Client: The target is a putative transcriptional regulator from Enterobacteriaceae.

Target sequence: MSDHENLLLKLRQEASGYSPTQQKLGEFVLSDPARVLYLTITELARESHTSEASVTRLCRTLGCKGYNEFKMALALDIQQGQPARQAGG

Starting nanobody sequence: EVQLVESGGGLVQPGGSLRLSCAASGFTISRADMAWFRQAPGKEREFVAESYVSGSIDYGASVVGRFTMSRDDSKNTVYLQMNSLRAEDTAVYYCAAFILISPDYLDEYWGQGTLVTVSS

Predicted starting complex, target first:
Amino acid sequence: MSDHENLLLKLRQEASGYSPTQQKLGEFVLSDPARVLYLTITELARESHTSEASVTRLCRTLGCKGYNEFKMALALDIQQGQPARQAGG
Amino acid sequence: EVQLVESGGGLVQPGGSLRLSCAASGFTISRADMAWFRQAPGKEREFVAESYVSGSIDYGASVVGRFTMSRDDSKNTVYLQMNSLRAEDTAVYYCAAFILISPDYLDEYWGQGTLVTVSS
């Protein structure tokens, strides 16, 4: 899937239109996307100083039904950002 | 049955003030993140203000310093005090409530909106 489904790109491009809390959440995700894969919604909300509802709303804005689908899509985006090493195998 | 009913919109001159109310029924606002959004003709919906369950409040950059959001849990109502109104504040203002049920399921409720027109 091309740039149209890249969650990290959407986060960067749309951040200026978000609330301060949504910007804070987006910045947290962008700072260490791989770590987010291992966080529950409660942990992400706490560590980003946002709310669980705000996390789910951001996920829905990015085209995901909720946090679990968001993490699946994020994992794919992270791997697609590093395809050269796996494509060689 | 969940309902959000906005009121307080109307026609006002630049520099004037309006107070919007959003009365909630069917749930207790103390359990919800409550927000105001607005949509001007031909534009996308824009974040205005949000009061979180924690008690913190965020404002959009275009309204910070001019708008004040508050909630009154005893009346199950949130308010938006809008001061120093400008023509660009003209929009339909929507009240929203967000209640997390599970990591994959958020209850999301919206009012029908109230029109604010700022015109000389």
């Amino acid at each position: 899937m091309s740039d149209h489904e890249n969650l990290l790109l959407k986060l960067r491009q749309e951040a200026s239109g978000y609330s301060p809390t949504q910007q804070k959440l987006g910045e947290f995700v962008l700072s260490d996307p791989a770590r987010v894969l291992y966080l529950t919604i409660t942990e992400l909300a706490r560590e980003s100083h946002t709310s669980e509802a705000s996390v789910t709303r951001l996920c829905r804005t990015l085209g995901c039904k909720g946090y679990n689908e968001f993490k699946m899509a994020l994992a794919l985006d992270i791997q697609q950002g590093q395809p050269a090493r796996q494509a060689g195998g | 049955e969940v309902q959000l009913v906005e009121s307080g919109g109307g026609l006002v001159q630049p520099g004037g003030s309006l107070r919007l109310s959003c009365a909630a029924s069917g749930f207790t606002i103390s359990r919800a993140d409550m927000a105001w959004f607005r949509q001007a003709p031909g534009k996308e919906r824009e974040f205005v203000a949000e009061s979180y369950v924690s008690g913190s409040i965020d404002y959009g950059a275009s309204v910070v310093g001019r708008f004040t959001m508050s909630r009154d849990d005893s009346k199950n109502t949130v308010y938006l005090q809008m001061n120093s109104l400008r023509a660009e504040d003209t929009a339909v203002y929507y009240c929203a409530a967000f209640i997390l049920i599970s990591p994959d399921y958020l209850d999301e409720y919206w009012g029908q909106g109230t029109l604010v027109t700022v015109s000389s």

Consultant: All structures and binding effects discussed here are predicted, and none is measured.

Client: What does L106->F do in the binder's CDR3?

Consultant: It is expected to hurt. Neither the starting design nor this candidate has a reliable placement on the target, so contacts cannot explain why. The starting design remains the parent, the best so far, on which the next candidate is built.

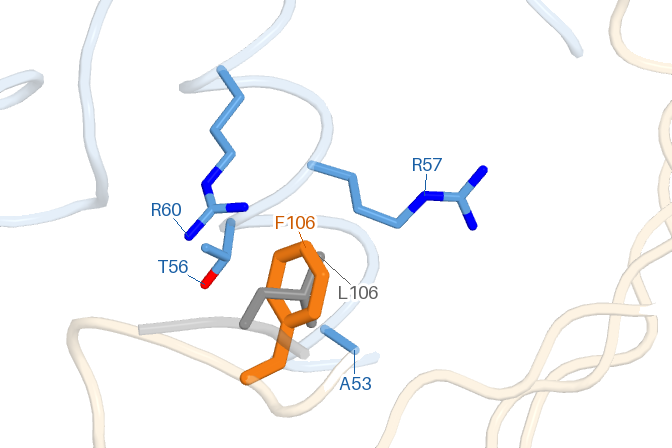
L106->F near target A53, T56, R57 and R60, with the old side chain gray, the new one orange and target residues blue. Only one of the repeated predictions is pictured each time, with dashes for its possible hydrogen bonds; some don't hold up in repeat predictions, and the text doesn't count them.

Client: And R31->G in CDR1?

Consultant: Predicted binding stays about the same. Removing the long, positive side chain leaves the binding position uncertain, and the parent stays.

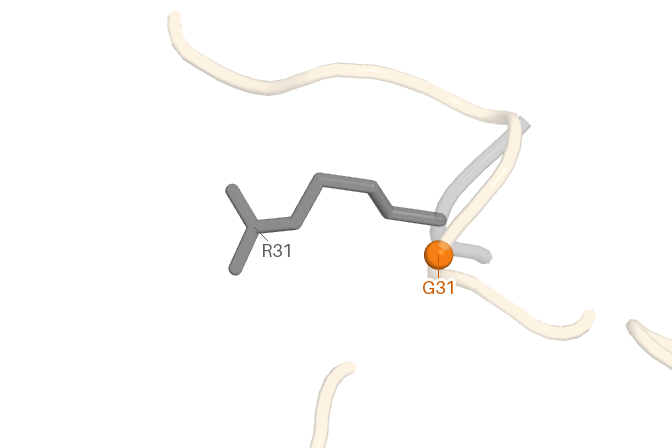
R31->G, with no target residue close enough to draw.

Client: What about D104->H in CDR3?

Consultant: That is expected to hurt, so D104 stays. A small acid becomes a mostly neutral ring, but neither model offers trustworthy contacts to compare.

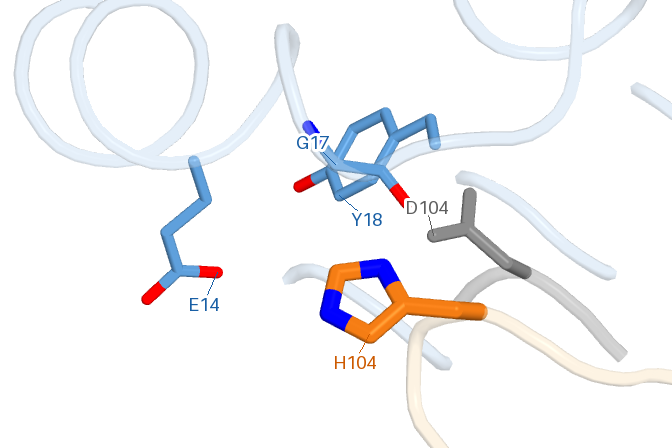
D104->H with target E14, G17 and Y18, the old binder laid onto the new pose.

Client: How does D33->N fare in CDR1?

Consultant: It is expected to hurt and is dropped. Asparagine keeps the shape without the charge, so the charge may matter, though neither complex is defined well enough to tell.

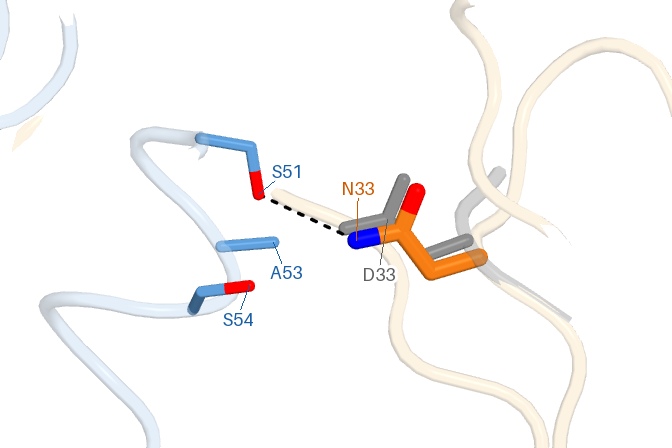
D33->N near target S51, A53 and S54.

Client: And L100->I in CDR3?

Consultant: Little change is expected. Moving the side chain's branch point leaves the docking unresolved, and the parent keeps leucine.

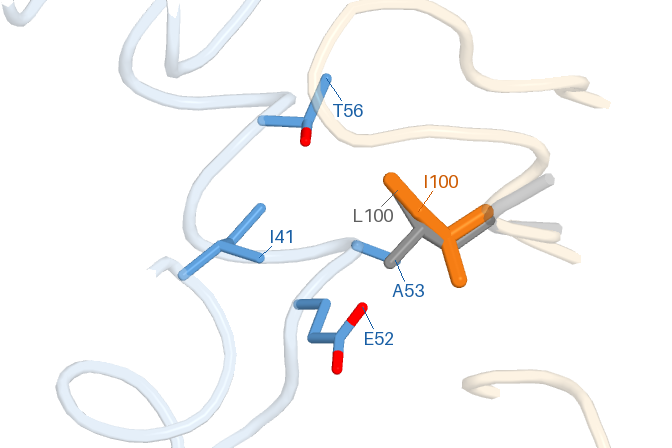
L100->I near target I41, E52, A53 and T56.

Client: What does Y59->V do in CDR2?

Consultant: It is predicted to be roughly neutral and is not kept. With either the ring or the smaller valine, the binder's placement is unclear.

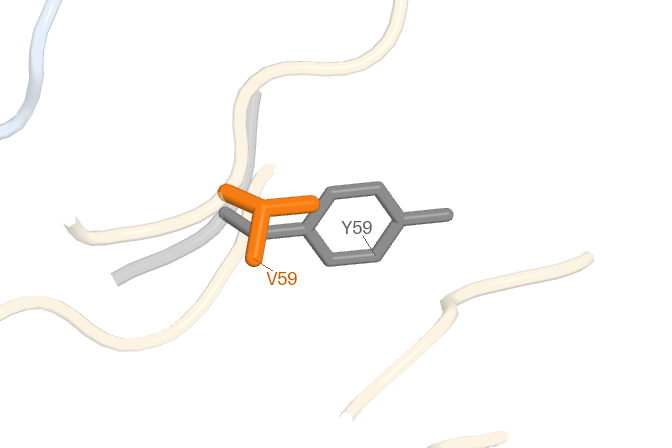
Y59->V, with no target residue near enough to show.

Client: And Y52->F, also in CDR2?

Consultant: This is expected to help, and the candidate becomes the parent. The binder now has a credible placement, with F52 resting against target T21. Only a hydroxyl is removed, so a less polar ring may suit the threonine's methyl group, but there are no reliable earlier contacts to compare.

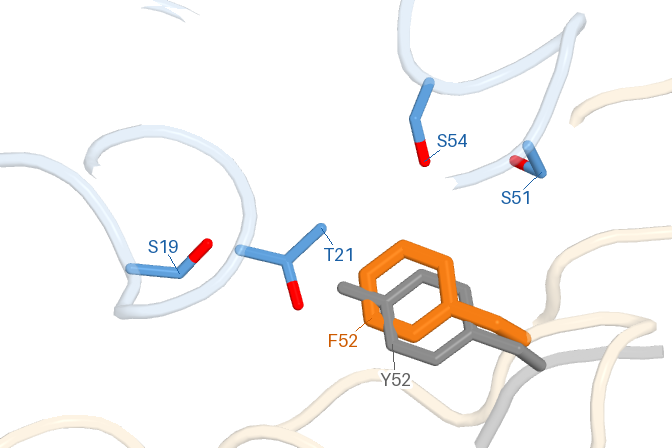
Y52->F near target S19, T21, S51 and S54.

Client: What about D107->L in CDR3?

Consultant: It is expected to help and is carried forward. The contacts don't explain the gain: neither residue consistently meets the target, and binder D104 loses a hydrogen bond to target N68.

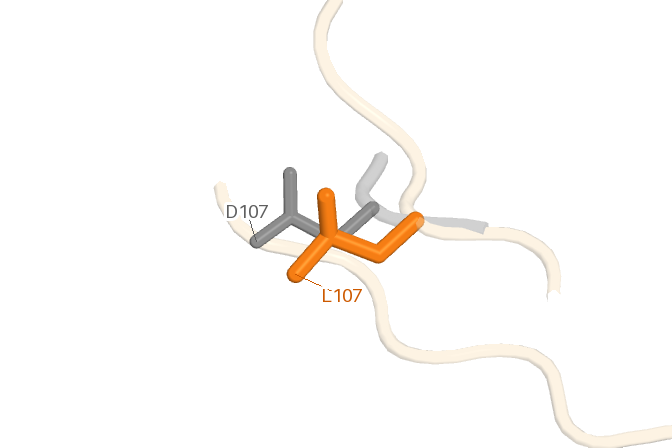
D107->L, with no target residue close enough to draw.

Client: How does F98->Y/L100->M/E108->K fare in CDR3?

Consultant: The combination is expected to hurt badly, so the parent stays. In the parent, F98 lies against target R57, L100 fits against target E52, A53 and T56, and E108 forms a salt bridge with target R60. The candidate has no dependable placement. Lysine may repel that arginine, but no single replacement can be blamed.

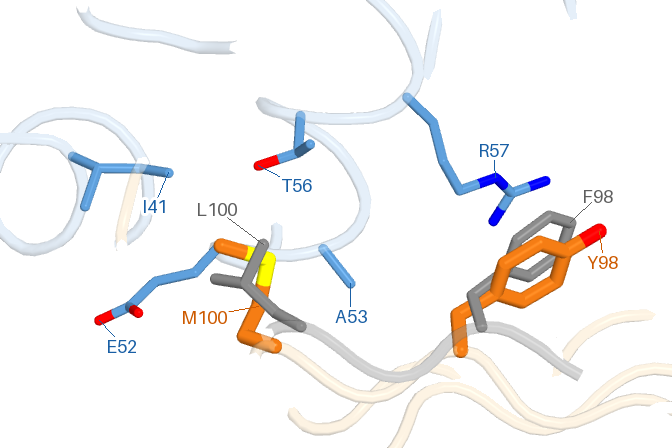
L100->M/F98->Y near target I41, E52, A53, T56 and R57.

Client: And E50->R/L100->Y/E108->Y, across CDR2 and CDR3?

Consultant: These are expected to hurt greatly and are dropped. Binder E50 and E108 form salt bridges with target R57 and R60, respectively. The candidate removes both acids, enlarges L100 and can no longer be placed reliably. Lost charge pairing and crowding are both plausible causes.

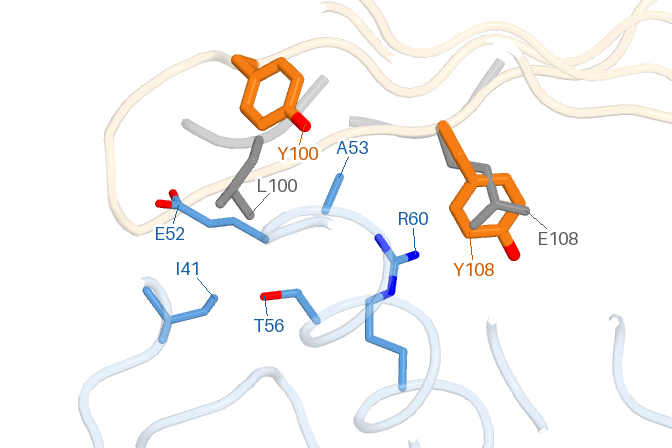
E108->Y/L100->Y laid onto the earlier design's pose, with target I41, E52, A53, T56 and R60.

Client: What does Y105->D do in CDR3?

Consultant: It is expected to help, giving a new parent. The tyrosine has no lasting target contact, whereas aspartate just grazes target R60. Attraction between opposite charges may contribute, although no salt bridge is modelled.

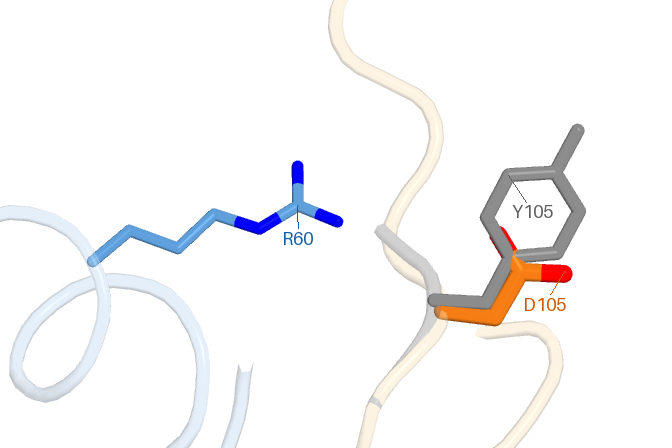
Y105->D near target R60.

Client: What about F52->Y/P103->N/L106->F, in CDR2 and CDR3?

Consultant: Together they are expected to hurt severely, and the parent stands. Binder Y52 keeps the contacts with target T21 and S51, adding a hydrogen bond to T21 and contact with T50. Binder N103 retains proline's backbone hydrogen bonds to target T56 and Y67 but loses its contact with I41. Binder F106 loses leucine's contact with target A53 and its backbone hydrogen bond to R60.

Elsewhere, binder D58 trades a hydrogen bond to the target's T21 backbone for a salt bridge with K24, and binder L100 leaves target T56. A poorer CDR3 fit may outweigh the new polar contacts, but the replacements' effects cannot be separated.

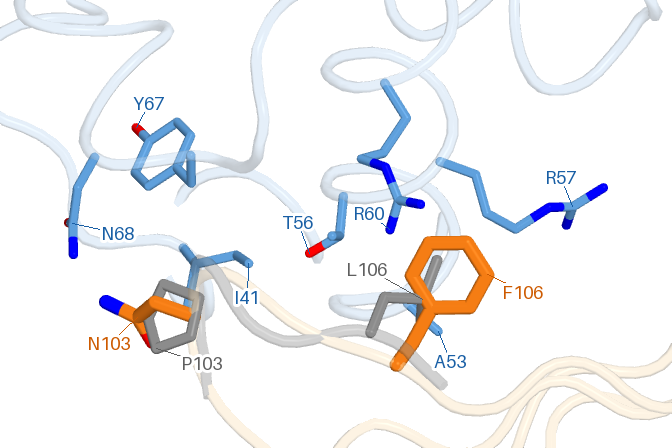
P103->N/L106->F near target I41, A53, T56, R57, R60, Y67 and N68.

Client: And D33->Y/I57->T/I101->V, one in each CDR?

Consultant: This set is expected to hurt a great deal and is not kept. The parent's D33 hydrogen-bonds to target S51, while its I57 and I101 make no persistent contact. The candidate's placement becomes uncertain. Swapping the small acid for a bulky ring is a plausible cause, though it is not isolated.

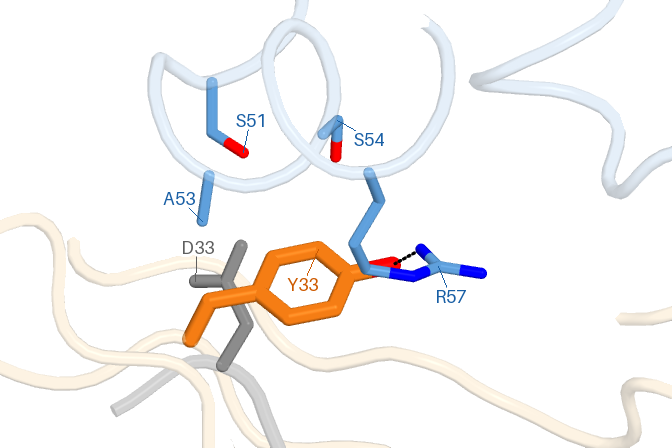
D33->Y near target S51, A53, S54 and R57.

Client: How about V53->R/S54->D/I57->T in CDR2?

Consultant: The trio is expected to help, and all three enter the parent. The loop becomes more polar, but none of these positions steadily touches the target before or after, so the gain is unexplained. Binder T57 is at least acceptable in this combination.

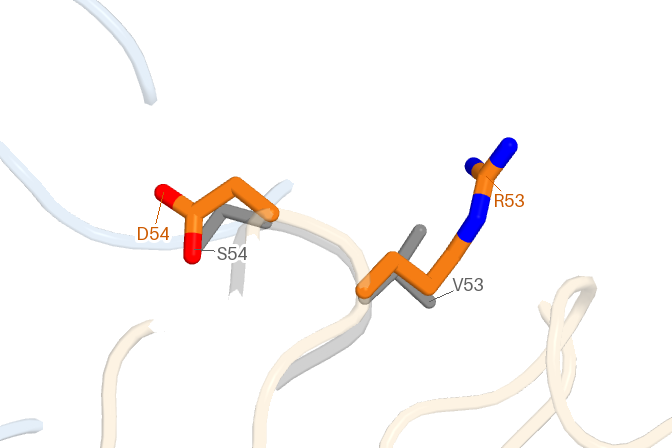
V53->R/S54->D, with no target residue near enough to show.

Client: What does E50->Y do in CDR2?

Consultant: It is expected to hurt badly, so E50 stays. Tyrosine still leans against target R57, but the salt bridge is gone, and a new contact between binder D33 and target A53 does not compensate. This suggests that the arginine needs a negative partner, consistent with the earlier candidate containing E50->R.

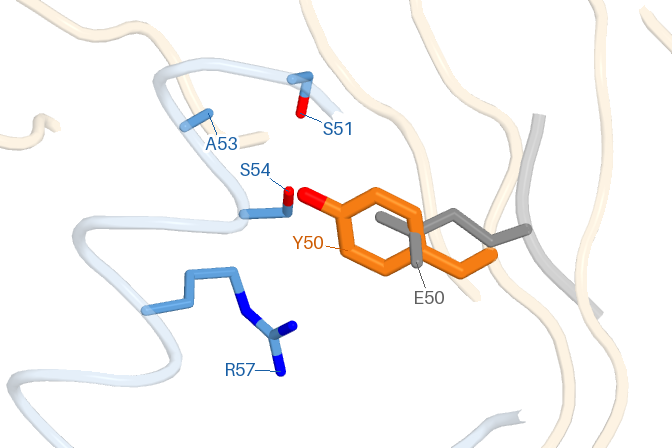
E50->Y near target S51, A53, S54 and R57.

Client: And D104->L in CDR3?

Consultant: That replacement is expected to hurt greatly and is dropped. The parent's D104 nestles against target K65, G66 and N68 and hydrogen-bonds to the backbone of Y67 and N68. Leucine's side chain cannot accept hydrogen bonds, which may explain why the candidate has no clear placement.

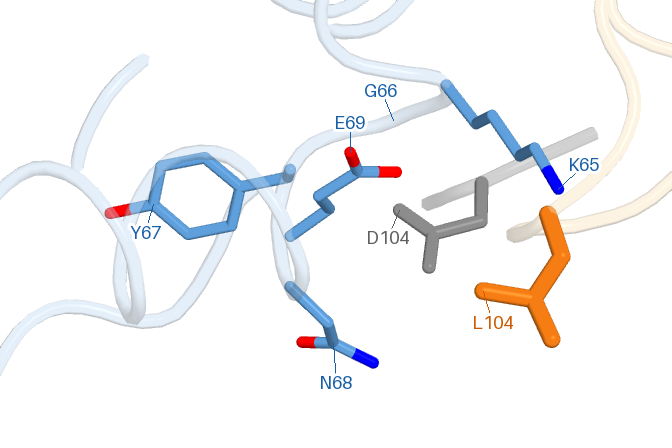
D104->L near target K65, G66, Y67, N68 and E69.

Client: What about D104->N?

Consultant: It too is expected to hurt greatly, leaving the parent unchanged. Despite its similar size, asparagine only brushes target G66, Y67 and N68, without those hydrogen bonds. With histidine and leucine also unfavorable, the site probably prefers a compact, charged acceptor for its backbone NH groups.

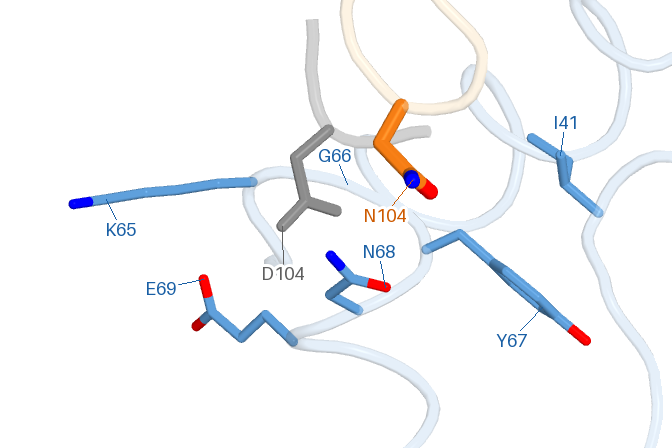
D104->N near target I41, K65, G66, Y67, N68 and E69.

Client: And L106->W in CDR3?

Consultant: It is expected to hurt severely and is not kept. Binder L106 sits against target A53, T56, R57 and R60, and its backbone hydrogen-bonds to R60. With tryptophan, the docking becomes unreliable. Phenylalanine is also unfavorable here, suggesting that aromatic rings are too bulky for this stretch of helix.

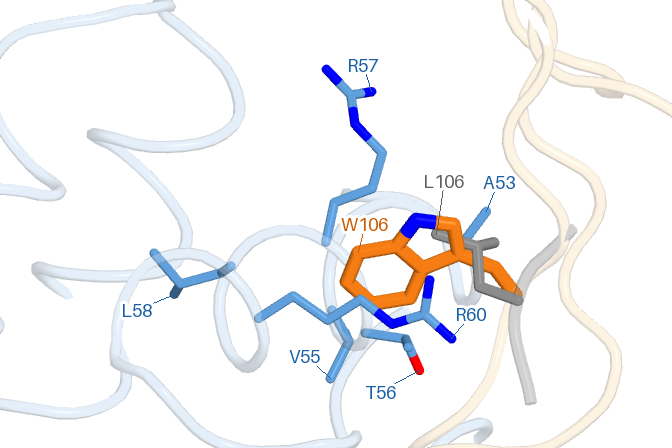
L106->W laid onto the earlier design's pose, with target A53, V55, T56, R57, L58 and R60.

Client: Which design is best overall?

Consultant: The one carrying Y52->F/V53->R/S54->D/I57->T/Y105->D/D107->L. It is predicted to bind far better than the start, with moderate confidence in its modelled interface.

Final sequence: EVQLVESGGGLVQPGGSLRLSCAASGFTISRADMAWFRQAPGKEREFVAESFRDGSTDYGASVVGRFTMSRDDSKNTVYLQMNSLRAEDTAVYYCAAFILISPDDLLEYWGQGTLVTVSS

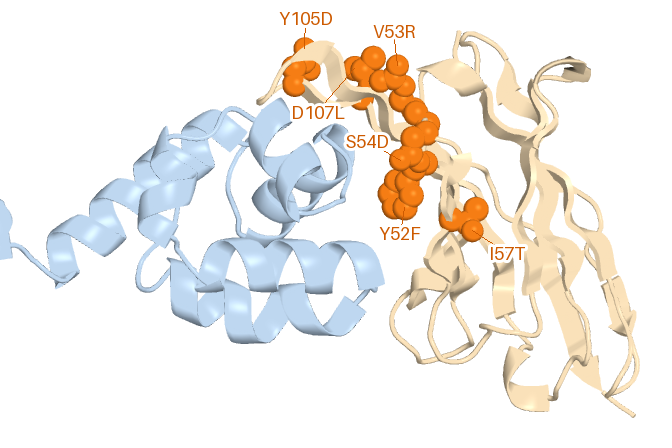
The final complex, with the target pale blue, the binder pale orange and side chains that differ from the start as orange spheres.

Client: What does this target want from a binder?

Consultant: The predictions favor well-placed acids: binder E50 paired with target R57, and binder D104 bonded to the backbone of target Y67 and N68. Binder D33 and D58 add hydrogen bonds to target S51 and T21, respectively, and binder D105 is favored near target R60.

They also favor modest nonpolar side chains in CDR3, with L100 and L106 against the target helix around A53 and T56, and binder P103 against target I41. Aromatic rings sit elsewhere: binder F52 at target T21 and S51, binder F98 at target R57, and framework F47 at target S19 and P20. The binder's F47, D58, F98 and P103 are never replaced alone, so their roles are read mainly from contacts.

The predictions argue against removing the binder's charge at 33, 50 or 104, even with a similarly shaped amide at 33 or 104, and against an aromatic ring at 106.